# Fitting a minibinder to a MarR-type helical surface

The site on this HTH MarR-type domain-containing protein, from the Terrabacteria group, poses a problem of mixed chemistry. One helix surrounds an exposed leucine with arginines and carries a glutamate farther along. Beside it lie a loop tyrosine and a patch of glutamine, methionine and lysine. An 84-residue minibinder must cover the nonpolar parts while accommodating the charges. Every structure and binding effect described here is a computational prediction, not a measurement.

Target: MDFDQADAINQAIRRLSLRHRARVGELLAPLGLYPGQEALLLELARSGPMIQAALGAALGCEPPSVTQMSRKLEASGYVRRRPARGDKRASVVELTDSGAALVEQIRRLWRDLAEETVAGVAETSVTQLPALLNTLAGNVQRADRPAAQ

Starting binder: SFFFLFPFFSSLIRRNRRRFLAEAERYARRNGSGVAERARRFAAALDDDDDDDDDAAAALRSMDYDDRQELENVIYFFAAAEER

The binder meets the site mainly through helix 5, with Phe8 and Phe9 of helix 1 resting against target Leu18. Each candidate is made from, and compared with, the best design so far, called the working design.

## Helix 5 and the edges of the site

With Y76E, predicted binding is far weaker. Binder Tyr76 lies against target Leu18 and Arg21, whereas the glutamate variant has no reliable placement. Glutamate could in principle pair with the arginine, but it probably covers the leucine poorly.

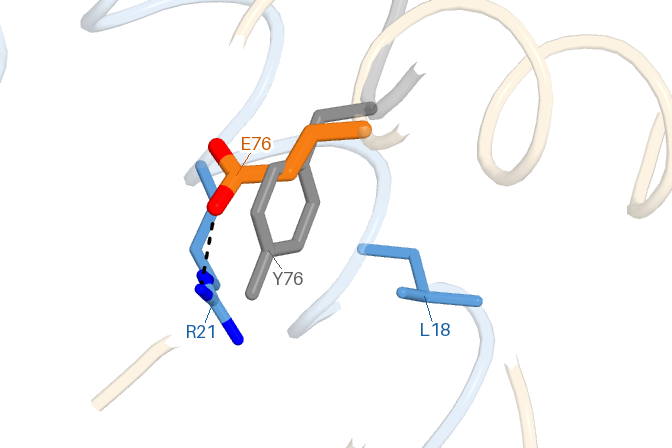
Y76E beside target Leu18 and Arg21, with the old side chain gray, the new one orange and target residues blue. Throughout, dashed lines are the polar contacts of just the one model drawn; a bond that most other predictions lack is treated as absent in the text.

Y65I + D66L is predicted to be strongly deleterious. Binder Tyr65 originally contacts target Gln68 and Met69, while Asp66 touches target Tyr34 and forms a salt bridge with Lys72. Removing ring and charge together leaves the binding mode uncertain, and their effects cannot be separated.

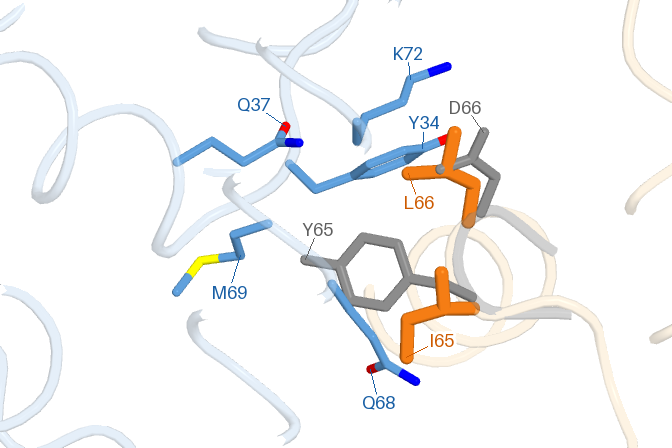
Y65I + D66L overlaid on the earlier pose, with target Tyr34, Gln37, Gln68, Met69 and Lys72.

N31L is predicted to be neutral. Asn31, in binder helix 2, has no lasting contact, and leucine only grazes target Ala29, apparently burying too little surface to matter.

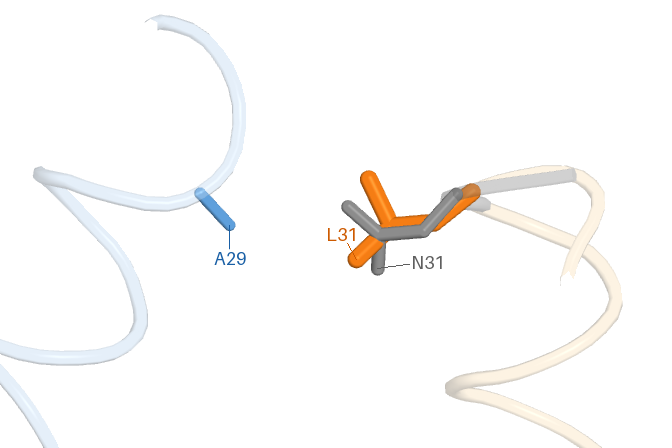
N31L near target Ala29.

A79S + R84K leaves predicted binding essentially unchanged. Serine gives up binder Ala79's contact with target Leu18. At the binder's terminus, a backbone hydrogen bond to target Arg15 gives way to glancing contacts with Arg15 and Arg19. Both original interactions seem dispensable here, and the starting sequence remains the working design.

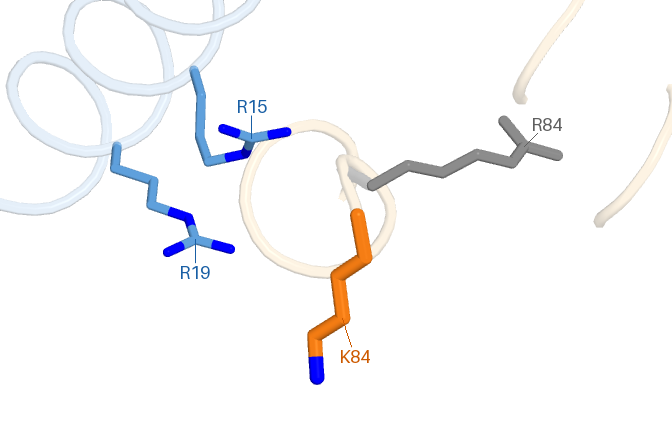
R84K with target Arg15 and Arg19.

## Around target Tyr34

D66L + E70I is predicted to bind much more weakly. Both binder carboxylates originally lie against target Tyr34, and Asp66 also pairs with Lys72. The hydrophobic replacements yield no dependable complex, suggesting that greasy surface cannot substitute for polar interactions here.

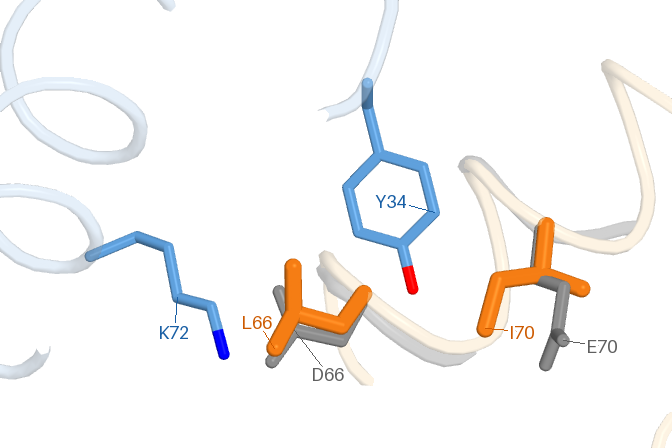
D66L + E70I superimposed on the earlier pose, with target Tyr34 and Lys72.

Predicted binding is stronger with N31Y + E70H, which becomes the working design. Binder Tyr31 reaches target Ala29, and His70 keeps the glutamate's contact with target Tyr34. That tyrosine also gains a contact with binder Tyr65 and a hydrogen bond with binder Asp66. Better seating around it may explain the gain, although neither mutation is tested alone.

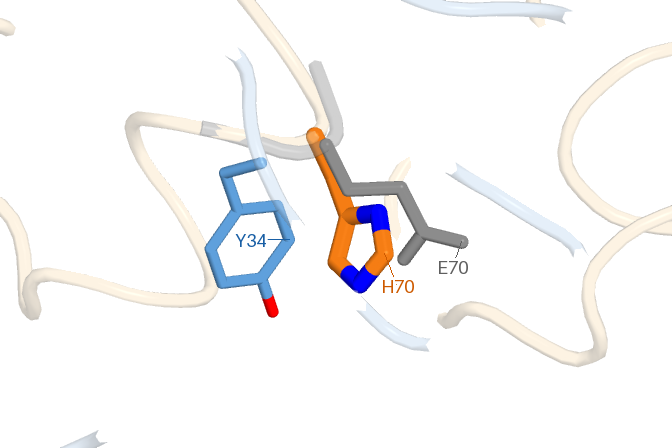
E70H against target Tyr34.

Y65A is predicted to impair binding severely. The ring of binder Tyr65 now spans target Tyr34, Gln68, Met69 and Lys72, and with alanine the model finds no convincing arrangement. A methyl group presumably cannot bridge this broad patch.

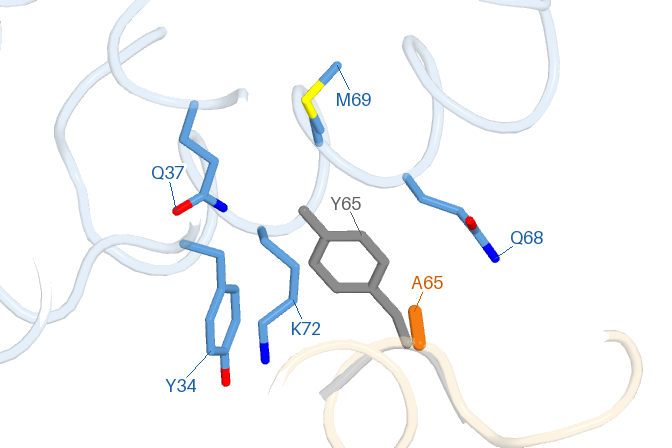
Y65A laid onto the earlier pose, with target Tyr34, Gln37, Gln68, Met69 and Lys72.

## The Leu18 patch and the Lys72 patch

F8L + R68Q has little effect on predicted binding. Binder Phe8 touches target Arg14 and Leu18, while leucine retains only Arg14; binder Ala79 also loses Leu18. Neither residue at binder position 68 engages the target consistently. Other side chains may cover Leu18 well enough, and the pair is not retained.

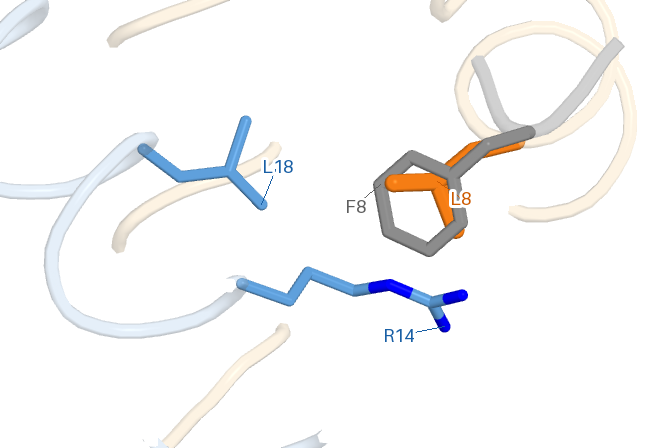
F8L with target Arg14 and Leu18.

For R61Y + D66E, predicted binding is much weaker and the placement unresolved. Binder Arg61, in helix 4, has no persistent target contact, but Asp66 hydrogen-bonds to target Tyr34 and pairs with Lys72. Glutamate keeps the charge yet adds a methylene, which may spoil that geometry. The new tyrosine could also contribute.

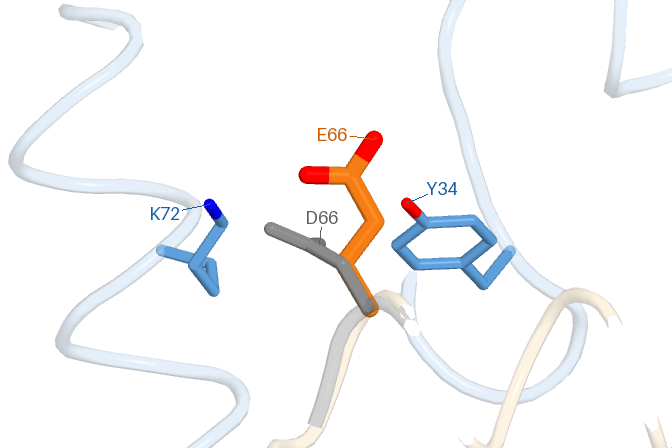
D66E overlaid on the earlier pose, with target Tyr34 and Lys72.

## Along the arginine-rich helix

Y76I is predicted to be neutral and is not carried forward. Isoleucine contacts target Arg21 and Ala22 in place of Leu18 and Arg21. Target Arg21 loses its hydrogen bond to binder Asn73 but gains a salt bridge to binder Glu72. Taken with Y76E, this suggests that position 76 needs nonpolar bulk, though not necessarily a ring.

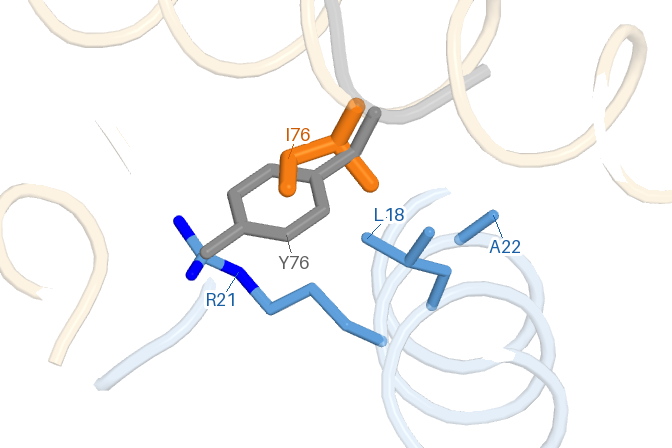
Y76I with target Leu18, Arg21 and Ala22.

F77E + E83V is predicted to bind more tightly and becomes the working design. Binder Glu83 touches target Leu18 and hydrogen-bonds through the backbone to Arg19; valine instead rests against Arg15 and Leu18. Binder Ala80 gains contact with Leu18, and binder Arg84 a backbone hydrogen bond to Arg15. Meanwhile, Glu77 trades the phenylalanine's contacts with target Ala22, Gly25 and Glu26 for a like charge near Glu26, which looks unfavorable. Valine's nonpolar fit is the more plausible source of the gain, but it is not isolated.

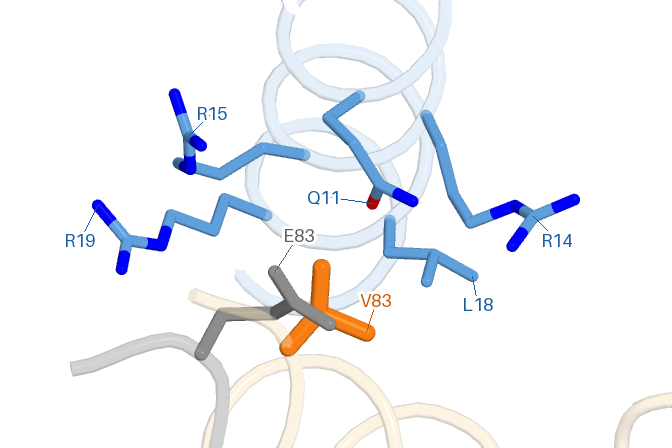
E83V with target Gln11, Arg14, Arg15, Leu18 and Arg19.

Predicted binding holds steady with Y31T + V83I, so the working design stays. Threonine loses binder Tyr31's contact with target Ala29. Isoleucine adds target Arg14 to the valine's Arg15 and Leu18, while binder Arg84 loses its backbone hydrogen bond. These changes may offset one another, or may each be small.

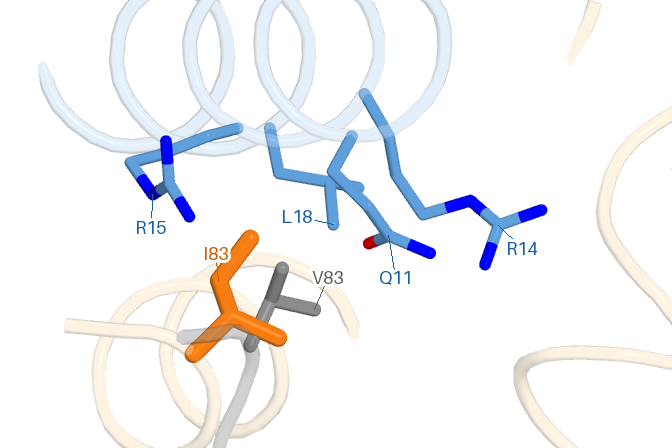
V83I with target Gln11, Arg14, Arg15 and Leu18.

## The middle of helix 5 and its neighbors

N73S + A79H is predicted to be highly deleterious. Serine loses binder Asn73's hydrogen bond to target Arg21, probably because it is too short. Histidine keeps binder Ala79's contact with target Leu18, although its bulk could be a separate liability.

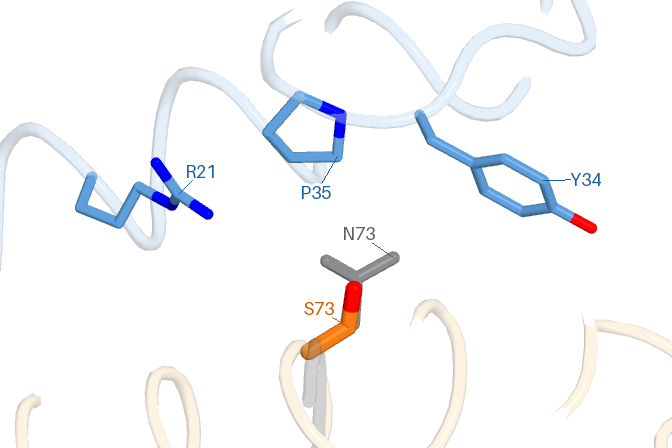
N73S with target Arg21, Tyr34 and Pro35.

Q69L makes predicted binding far weaker. Binder Gln69 lies against target Tyr34, whereas leucine meets Gly36 in a shifted pose. Binder Phe4, Leu5 and Asp64 find new partners in target Val140, Arg14 and Gln68, respectively, but binder Phe8, Tyr31 and Tyr65 lose Leu18, Ala29 and Tyr34. The glutamine appears to help hold the whole interface in register.

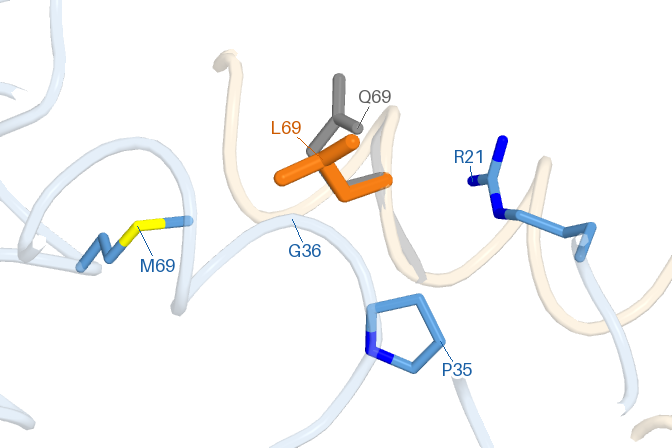
Q69L with the old binder laid onto the new pose, showing target Arg21, Pro35, Gly36 and Met69.

D66S + N73T is predicted to impair binding greatly, leaving no well-defined complex. It removes the carboxylate that engages target Tyr34 and Lys72 and the amide that bonds to target Arg21. Small hydroxyl side chains probably cannot reproduce those links, though either loss could dominate.

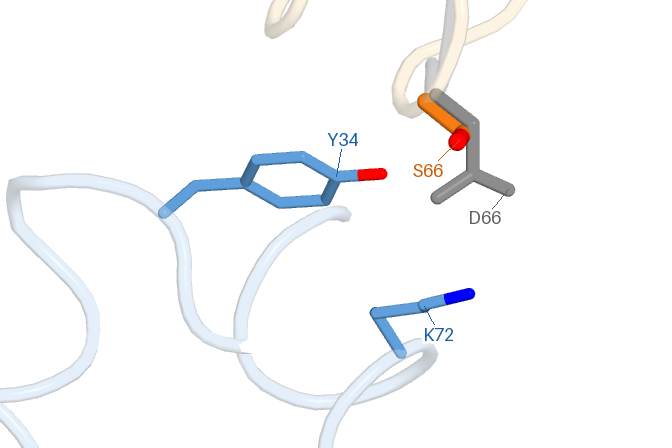
D66S superimposed on the earlier pose, with target Tyr34 and Lys72.

Y65V + E77K is predicted to bind far more weakly. Binder Tyr65 contacts target Tyr34, Gln68, Met69 and Lys72 and hydrogen-bonds to Gln37; valine keeps only Gln68. Binder Asp66 also loses its hold on Tyr34. Lys77 turns the like-charge approach to target Glu26 into a salt bridge, but this apparently cannot repay the missing ring, consistent with Y65A.

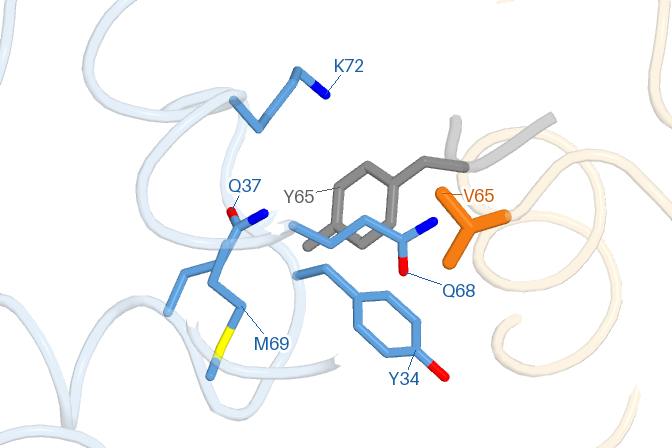
Y65V with target Tyr34, Gln37, Gln68, Met69 and Lys72.

N73Q is predicted to improve binding and is kept. Glutamine preserves the asparagine's hydrogen bond to target Arg21, adds one to the backbone of Ala22 and touches Gly25. Binder Tyr76 gains contact with Ala22, while binder Ala80 loses Leu18. The extra methylene seems to let the same amide chemistry reach more of the target helix.

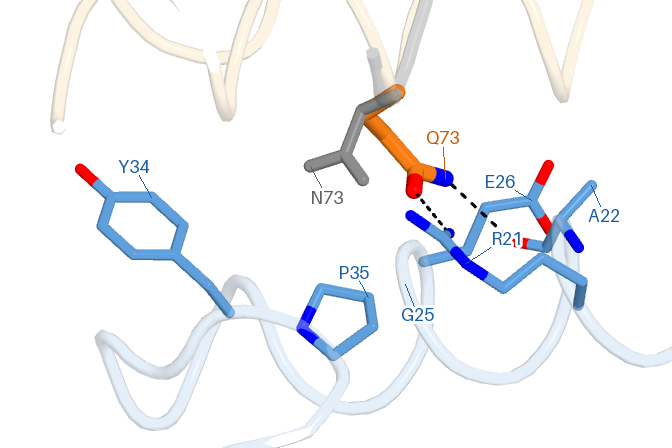
N73Q with target Arg21, Ala22, Gly25, Glu26, Tyr34 and Pro35.

## What the target asks of a binder

The best design overall carries N31Y + E70H + N73Q + F77E + E83V. It is predicted to bind far more tightly than the start, with a confidently modelled interface.

Final binder: SFFFLFPFFSSLIRRNRRRFLAEAERYARRYGSGVAERARRFAAALDDDDDDDDDAAAALRSMDYDDRQHLEQVIYEFAAAEVR

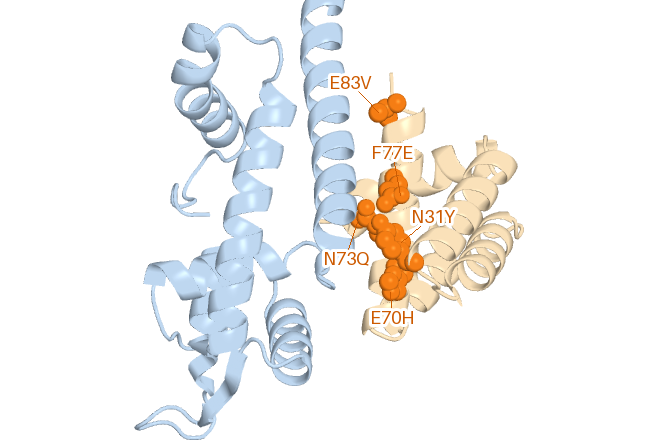
The final complex, with the target pale blue, the binder pale orange and side chains that differ from the start as orange spheres.

The predictions favor a binder anchored in two regions. Around target Tyr34 and Lys72, they favor a broad tyrosine ring at binder position 65, aspartate at 66 and glutamine at 69. Every replacement of Asp66 fares poorly, although each comes with a second mutation.

Along the arginine-rich helix, they favor glutamine at binder position 73 to reach target Arg21 and the Ala22 backbone, and tyrosine or isoleucine at 76. Valine or isoleucine at 83 appears to suit target Arg15 and Leu18. Binder positions 8, 31 and 84 look more forgiving, while the separate values of His70 and Glu77 remain unresolved.

The changes to avoid, by these predictions, are shrinking Tyr65, putting glutamate at 76, and replacing Asp66 or Gln69 with leucine. Short hydroxyl side chains at 73 are also suspect. A new salt bridge at the edge is not expected to make up for losing a central anchor.